A helical minibinder against CasB from Acetobacteraceae

The most distinctive residue of this site is a phenylalanine that stands on a target helix, offering a greasy, aromatic surface to any partner. The target is CasB, a protein of the CRISPR system's CASCADE complex, which helps bacteria recognize foreign DNA; the sequence used here may be one domain of it. The binder is a 71-residue helical minibinder. Nothing here was measured at the bench: the structures and the effects on binding are all computational predictions.

Target sequence: MSLSPDAAAAWWHDLQGGEGGRRGKDRAALARLRRCARVAEAMQEPAAFDLFHRCGGRSEEDLPKVALVAAVLSHARENSAPQWVARAIGPESPDKPESARMKPLRFRRLMEAETPDELLTGFRRLLALTGGKANIRDLAWALFFWSEKTRITWTYRYWDAEAPHATAKETAA

Starting design: MLTIEERARRLFRRYRRFLRRLYRRNGKPPDFSRDARILVRAERSYTDDPRTAAVYDEVLDLIDAEEAEAA

A model of the two together, with the target as the first chain:
């Protein structure tokens, strides 16, 4: 059983007040998560541990990943599915790198993040650049499963490029 | 000027209160030993300070002792 990005999106919606009167309308929890500068601080937040259980967390290796997601998502104010987060911050075209909301050097530095704290810092900055708008499920997925494959996928999306193994465009065949 | 043991006991009581509050909100009985170990081990992995690491190690011993008493 792996961590569930769908559960993280549902958890985020609950916290934004999309349901009446439950734990999801917890403005204090959001404020506390938003103040976390380190993942270790987020691991001590009840809302993050609630996410841990809801998304299928099972081990001490899962808890930092879940706490990271909780802290990052607390900075998101609007779900902007279905657009990929990496596409939303990327340039209009490869010829116009200056048009990107996150300039290529900053994006490269984000892709070089290795530790949960580096990811927290980098993704908080990403959300500042988007005004808190992001595809919540996409963001949770990327952070739960941060890997070389994820970095490659995000890089292709950022540049609006086809993946190397993608099939040729539709042709008369 | 708290000893490692005193810091560990305070932290252990803090974790107990935290987990009980969480489970009360969710309506489930606590699986204290399991969740406490997960939390302690995760937090231990994030400290560079050997004295703080020793506090977490002592908390793990306190969790073990409490579980053994309940058996």
């Amino acid at each position: 059983m792996s961590l569930s990005p769908d559960a993280a999106a549902a958890w985020w919606h609950d916290l934004q007040g999309g349901e009446g009167g439950r734990r999801g309308k917890d403005r204090a929890a959001l404020a506390r998560l938003r103040r976390c500068a380190r993942v270790a601080e987020a691991m001590q937040e009840p809302a993050a541990f609630d996410l841990f259980h809801r998304c299928g967390g099972r081990s001490e290796e899962d808890l930092p990943k879940v706490a990271l997601v909780a802290a990052v998502l607390s900075h998101a104010r609007e779900n902007s599915a279905p657009q990929w987060v990496a596409r939303a911050i990327g340039p209009e075209s490869p010829d116009k790198p200056e048009s990107a909301r996150m300039k290529p050097l900053r994006f490269r530095r984000l892709m070089e993040a290795e530790t949960p704290d580096e990811l927290l810092t980098g993704f908080r900055r990403l959300l500042a650049l988007t005004g808190g708008k992001a595809n919540i499920r996409d963001l949770a997925w990327a952070l739960f499963f941060w890997s070389e494959k994820t970095r490659i996928t995000w890089t292709y999306r950022y540049w609006d490029a086809e993946a190397p193994h993608a099939t040729a465009k539709e042709t008369a065949a | 000027m708290l000893t490692i043991e005193e810091r560990a006991r305070r932290l252990f009581r803090r974790y107990r209160r935290f987990l009980r509050r969480l489970y009360r909100r969710n309506g489930k009985p606590p699986d204290f030993s399991r969740d406490a170990r997960i939390l302690v081990r995760a937090e231990r992995s994030y400290t560079d300070d050997p004295r703080t690491a020793a506090v977490y190690d002592e908390v793990l011993d306190l969790i073990d002792a409490e579980e053994a008493e309940a058996a």

The phenylalanine is Phe49 of the target. Around it lie target residues Met43, Gln44, Pro46, Asp50, Phe52 and His53 on helices, with Gly57, Ser59 and Glu60 in a nearby loop and Leu63 and Pro64 beyond. The binder covers this surface with its first two helices. From helix 1, Phe18, Leu19 and Leu22 meet Phe49, while Arg14 hydrogen-bonds to Gln44. From helix 2, Asp35 hydrogen-bonds to His53, Ile38 fills a pocket lined by Phe52, Ser59 and Leu63, and Arg41, Ala42, Glu43 and Tyr46 continue along the edge. Each mutant below was compared with the working design, meaning the best design up to that point.

The first mutant carried the substitution Tyr46His, near the end of the binder's helix 2. It was a poorer predicted binder, so the starting design remained the working design. Tyr46 had rested against Met43 and Pro64 of the target, but the histidine could not be placed with confidence. A likely reason is that histidine is smaller and more polar than tyrosine, and so covers these two nonpolar residues less well.

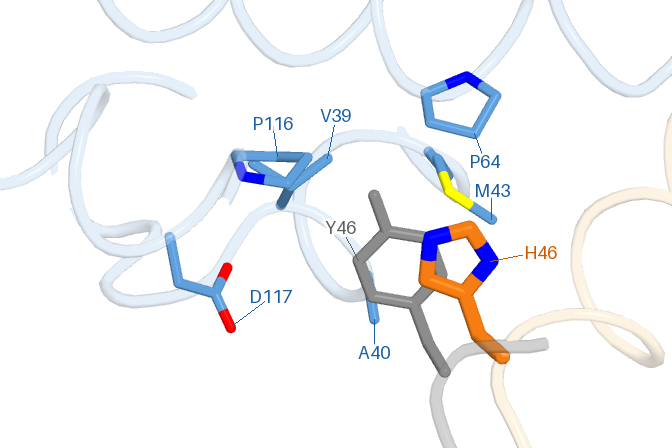
Close-up of Tyr46His, with the old side chain in gray, the new one in orange and target residues, including Met43 and Pro64, in blue. These views use one predicted model apiece and draw its polar contacts as dashes; a bond that most other predictions lack is treated as absent in the text.

Next came Ile38Ala, in the middle of helix 2. This substitution was predicted to weaken binding, and the working design was kept. Ile38 had sat among Phe52, Ser59 and Leu63 of the target, and the model gave no reliable position for the mutant. Alanine is much smaller, so it probably left part of this largely nonpolar pocket unfilled.

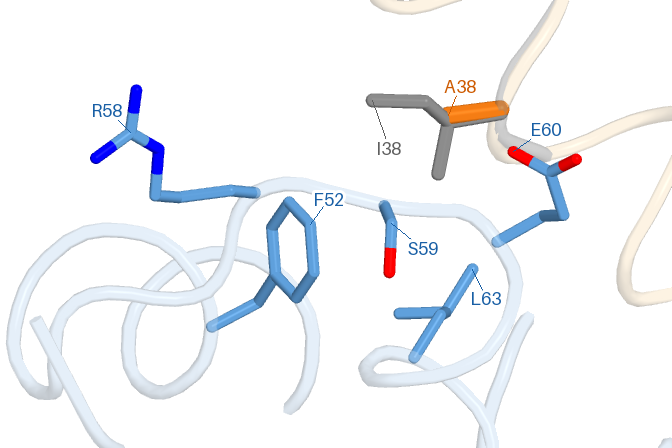
Close-up of Ile38Ala, the mutant laid onto the earlier design's pose, near target residues Phe52, Ser59, Glu60 and Leu63.

Ala42Trp followed, one helical turn further along the same helix. The predicted effect was negative, and the substitution was dropped. The small Ala42 had lain close against Met43, Glu60, Leu63 and Pro64 of the target. Tryptophan's placement was uncertain, and its bulk was probably too great for a spot where an alanine already touched four residues.

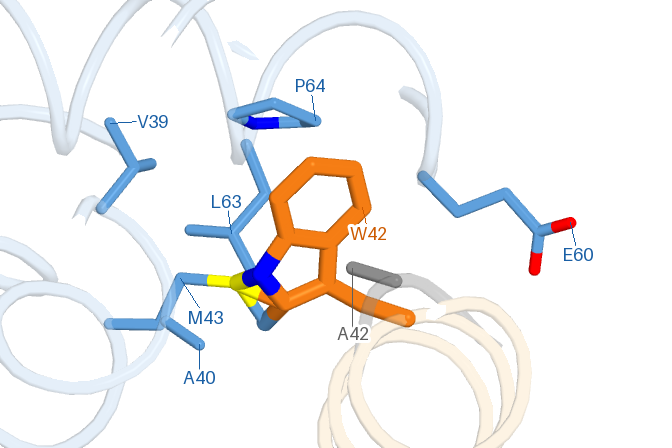
Close-up of Ala42Trp near target residues Met43, Glu60, Leu63 and Pro64.

The substitution Phe18Met then changed helix 1. This mutant was a far better predicted binder and became the working design. Phe18 had touched Gln44, Glu45, Pro46 and Phe49 of the target; Met18 kept the first three but lost the listed contact with Phe49. Elsewhere, the binder's Leu39 gained contact with Met43 while Ile38 lost Ser59. Methionine is nonpolar like phenylalanine but more flexible, which may have let the two helices settle better, though the contact changes alone do not prove it.

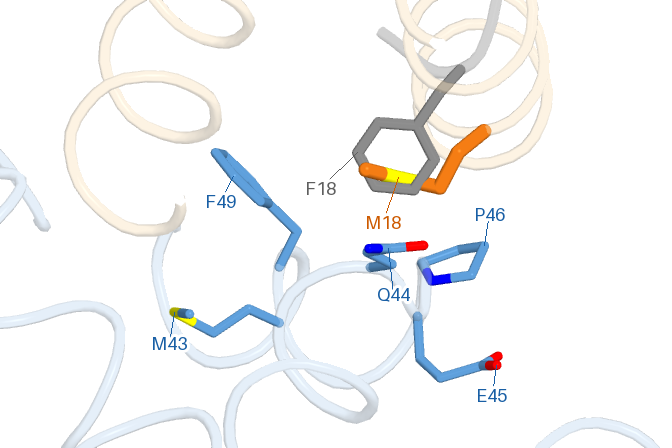
Close-up of Phe18Met near target residues Met43, Gln44, Pro46 and Phe49.

With methionine at position 18, Glu66Phe was tried in helix 3. It was predicted to bind worse, and the working design stood. Neither the glutamate nor the phenylalanine made a steady contact with the target, so the interface offers no explanation for the loss.

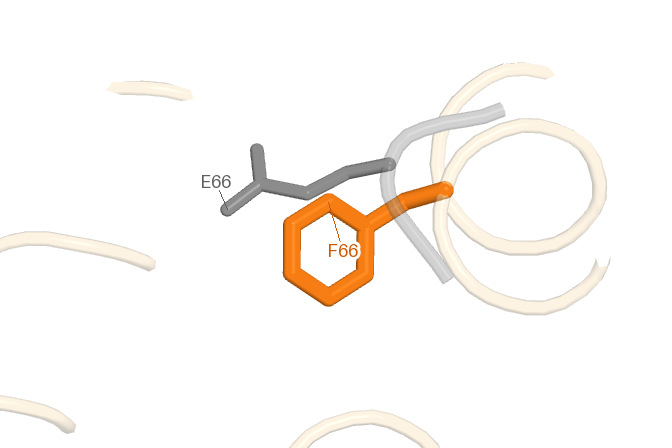
Close-up of Glu66Phe, where no target residue is close enough to be drawn.

The next mutant, Arg41Gln, altered helix 2 where it faces the target's loop. Its predicted effect was strongly negative, and arginine was retained. Both side chains lay against Glu60 of the target, but glutamine has no charge, so the likely loss is the attraction between arginine and the acidic glutamate. Two neighbors also suffered: Ile38 lost its contact with Glu60, and Tyr46 its contact with Met43.

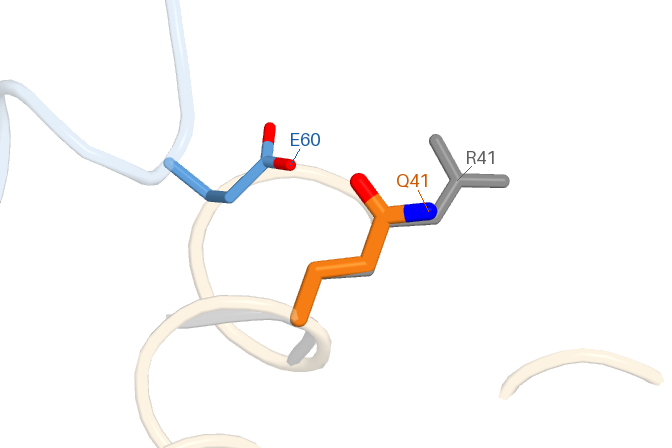
Close-up of Arg41Gln near target residue Glu60.

Arg21Asp moved attention back to helix 1. This mutant was predicted to bind better, and it became the new working design. Arg21 had stood near Arg32 of the target, two positive charges close together. Asp21 made no steady contact of its own, so the gain probably came from removing that repulsion rather than from building a new interaction.

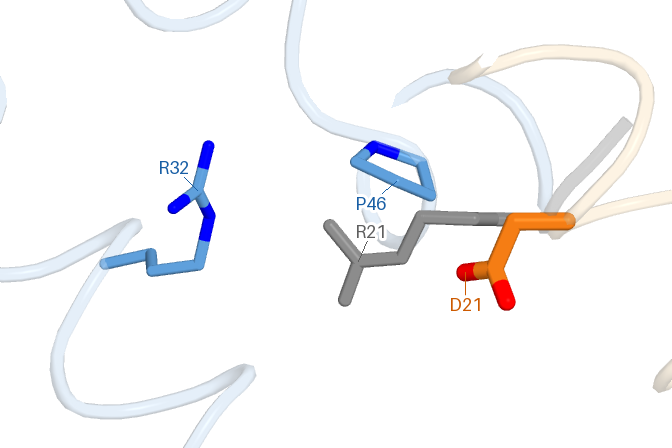
Close-up of Arg21Asp near target residues Arg32 and Pro46.

Ile38Tyr returned to the pocket position on helix 2. This time the substitution was predicted to weaken binding greatly, and isoleucine stayed. In the working design Ile38 touched Phe52, Ser59, Glu60 and Leu63 of the target, whereas the tyrosine found no confident placement. Alanine had been too small here by prediction; tyrosine, being larger and carrying a polar hydroxyl, was probably too big for the same space.

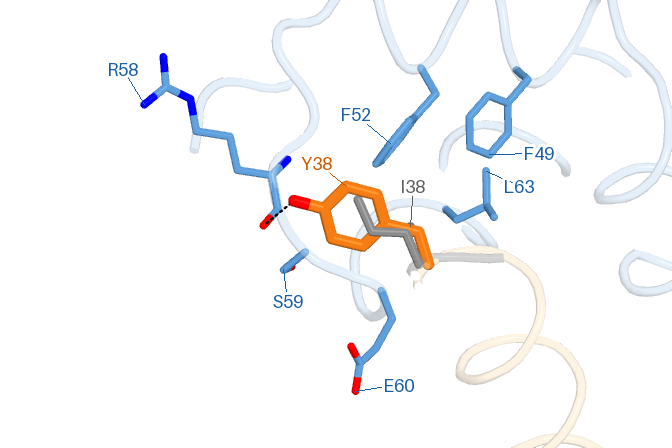
Close-up of Ile38Tyr near target residues Phe52, Ser59, Glu60 and Leu63.

On helix 1, Leu22Tyr was tested next. The mutant was a far poorer predicted binder and was set aside. Leu22 had touched Phe49 and Asp50 of the target; Tyr22 kept both and added His53. Yet the binder's Tyr15 lost Gln44 and Ile38 lost Glu60. The larger side chain may have disturbed its surroundings, so that one added contact did not pay for those lost.

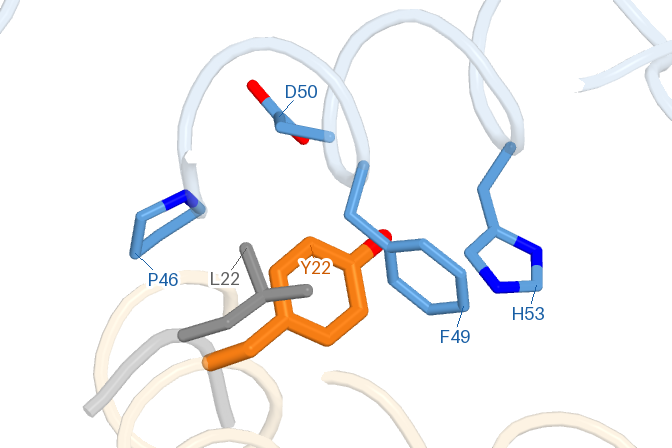
Close-up of Leu22Tyr near target residues Phe49, Asp50 and His53.

Met18Val revisited the position on helix 1 that had already changed from phenylalanine. It was predicted to bind much worse, and methionine was kept. Met18 rested on Pro46 of the target in this working design, while the valine could not be placed reliably. Valine is shorter and more rigid, and it probably reaches the target surface less well.

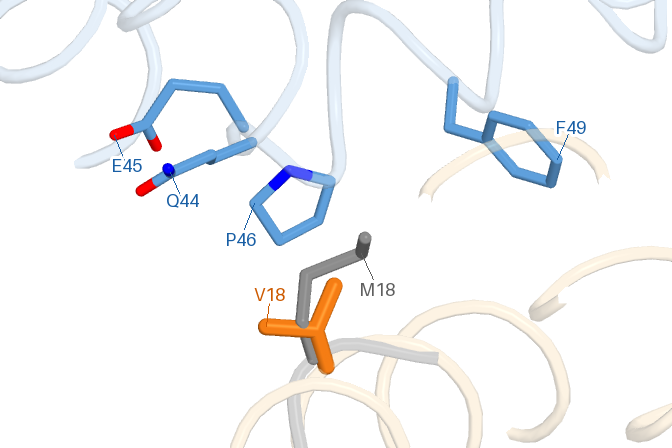
Close-up of Met18Val near target residues Gln44, Glu45, Pro46 and Phe49.

Ala42Ile gave the tight spot on helix 2 a milder increase in size than tryptophan had. Even so, the predicted effect was strongly negative, and alanine remained. Ala42 touched Met43, Glu60 and Leu63 of the target, and the isoleucine had no dependable pose. Since both larger side chains fared badly, the simplest inference is that this position has little room to spare.

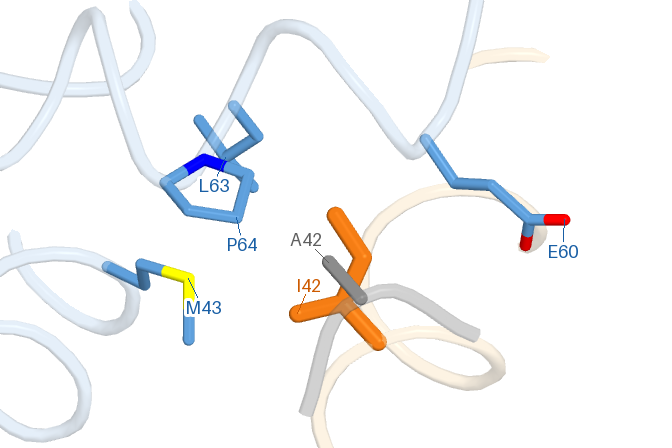
Close-up of Ala42Ile near target residues Met43, Glu60, Leu63 and Pro64.

The substitution Arg25Val came next, at the far end of helix 1. It was predicted to weaken binding by a wide margin, so the working design was unchanged. Arg25 had formed a salt bridge with Asp26 of the target, though it had also been seen close to the like-charged Arg23 in the starting design. Valine cannot form a salt bridge and made only a marginal contact with Arg23. Losing the charge pair is the likely cause, and Leu39 of the binder also lost its contact with Leu63.

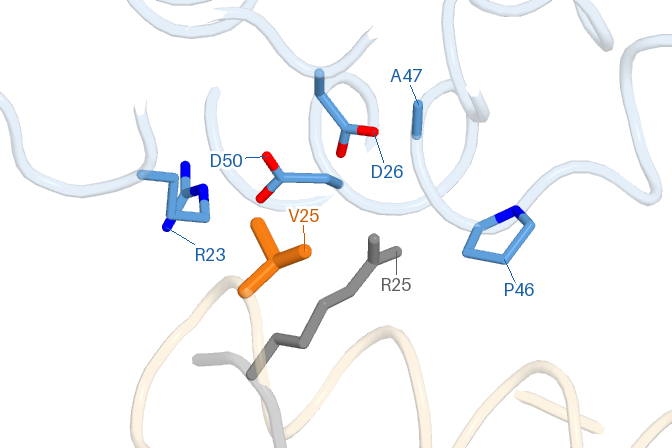
Close-up of Arg25Val near target residues Arg23, Asp26 and Asp50.

Asp35Leu was made near the beginning of helix 2. This was a much poorer predicted binder, and aspartate stayed. Asp35 lay against Phe49 and hydrogen-bonded to His53 of the target. The leucine had no trustworthy placement, and its nonpolar side chain cannot replace that hydrogen bond, which probably accounts for much of the loss.

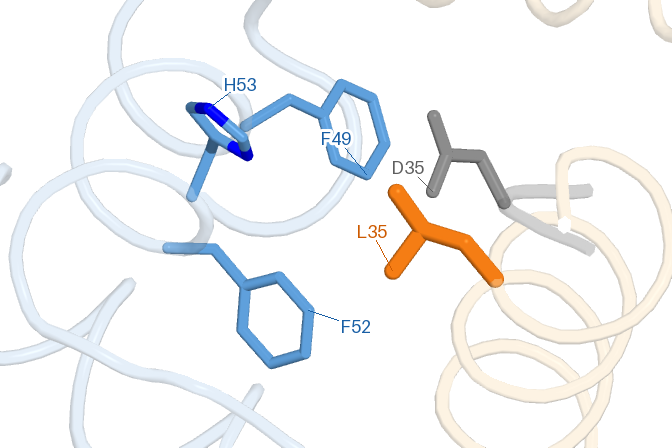
Close-up of Asp35Leu near target residues Phe49, Phe52 and His53.

One residue earlier, Arg34Trp was tried. The mutant was predicted to bind worse, and arginine was kept. Arg34's side chain had made a hydrogen bond to the backbone of Gly57 in the target's loop, but Trp34 managed only a slight contact with Arg58. The lost hydrogen bond is a reasonable explanation, since the tryptophan gained little in exchange.

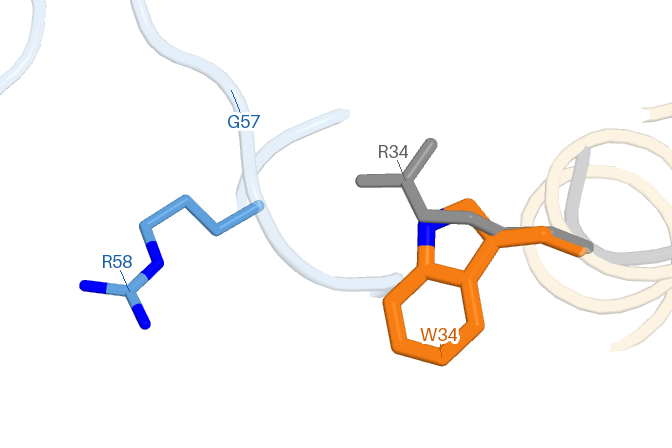
Close-up of Arg34Trp near target residues Gly57 and Arg58.

Asp35Glu then kept the negative charge at position 35 but lengthened the side chain. The predicted effect was again strongly negative, and aspartate held its place. Glu35 still touched Phe49 and still hydrogen-bonded to His53, with added packing against His53. The listed contacts therefore do not explain the result; the extra length may fit less comfortably, but that is only a guess.

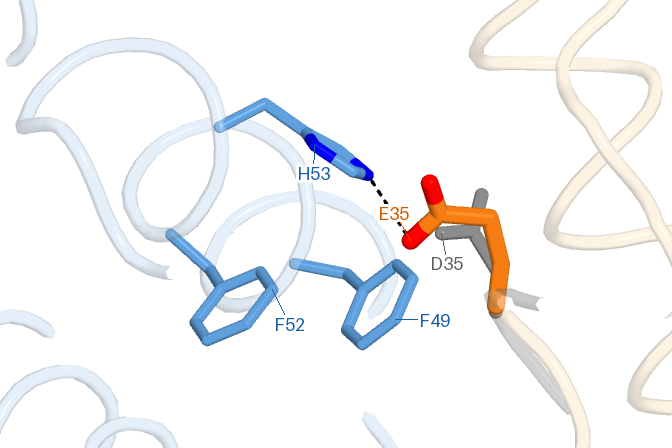
Close-up of Asp35Glu near target residues Phe49, Phe52 and His53.

Met18Ile offered another branched side chain at position 18. It, too, was predicted to bind far worse, leaving methionine in the working design. Ile18 touched Pro46 and also Gln44 of the target, so its own contacts looked no poorer. The losses were elsewhere: Tyr15 lost Gln44, Leu39 lost Leu63 and Glu43 lost Ala40. Like valine, isoleucine is stiffer than methionine, which may have upset the fit between the helices and the target.

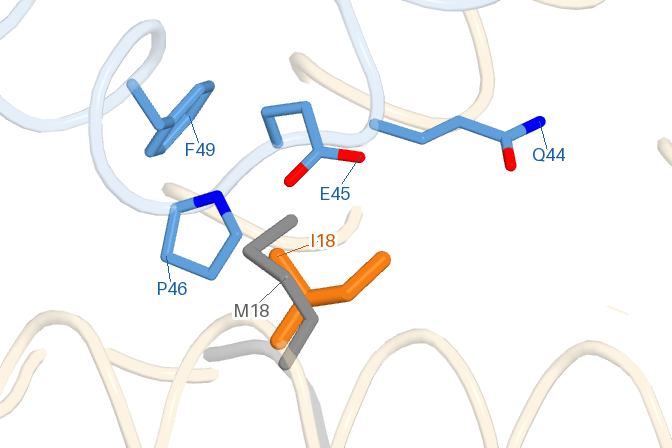
Close-up of Met18Ile near target residues Gln44, Glu45, Pro46 and Phe49.

Leu19Phe placed an aromatic ring beside that methionine on helix 1. The substitution was predicted to strengthen binding, and its mutant became the working design. Both Leu19 and Phe19 rested on Phe49 of the target, but phenylalanine can pair one aromatic ring with another, a plausible source of the gain. Around it, Ile38 picked up a contact with Phe49 as Leu39 gave one up.

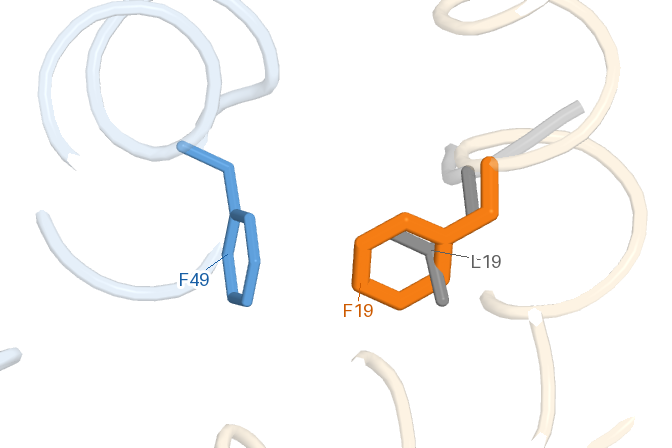
Close-up of Leu19Phe near target residue Phe49.

Leu39Tyr tested an aromatic side chain on helix 2. It was a far poorer predicted binder, and leucine was retained. Leu39 had touched Met43, Gln44 and Leu63 of the target, and the tyrosine could not be positioned with confidence. Its greater size and polar hydroxyl probably suit this close, partly nonpolar setting badly.

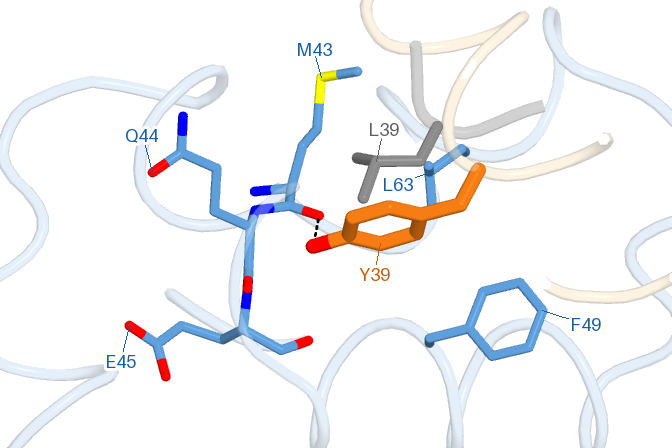
Close-up of Leu39Tyr near target residues Met43, Gln44, Phe49 and Leu63.

The best design overall is therefore the one that carries Phe18Met, Arg21Asp and Leu19Phe together. It is predicted to bind far better than the starting design, and its modelled interface is confident.

Final design: MLTIEERARRLFRRYRRMFRDLYRRNGKPPDFSRDARILVRAERSYTDDPRTAAVYDEVLDLIDAEEAEAA

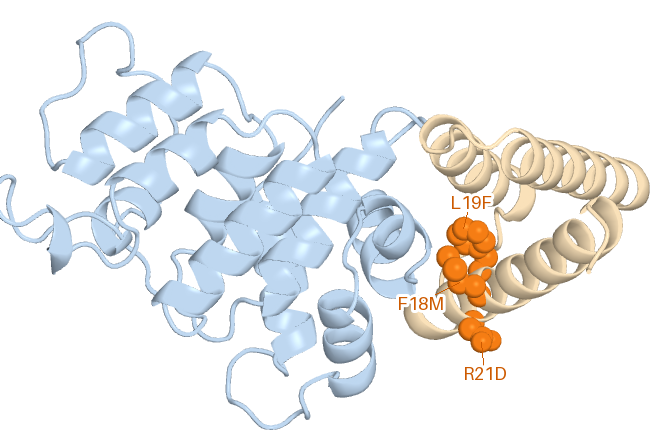
The whole final complex, with the target in pale blue, the binder in pale orange and the side chains that differ from the start as orange spheres.

What does this target want from a binder? The predictions favor a nonpolar helix 1 face over Phe49 and Pro46 of the target: methionine at 18 rather than phenylalanine, valine or isoleucine, phenylalanine rather than leucine at 19, and leucine rather than tyrosine at 22. On helix 2, they favor a mid-sized isoleucine at 38, leucine at 39, a small alanine at 42 and tyrosine at 46. Polar positions need more exact matches: aspartate at 35 for His53, arginine at 34 for the loop backbone at Gly57, arginine at 41 beside Glu60 and arginine at 25 for Asp26. Avoid positive charge at 21, close to the target's Arg32, and avoid bulk at 42. Contact counts alone are a poor guide, as Asp35Glu and Leu22Tyr showed, and the loss with Glu66Phe remains unexplained.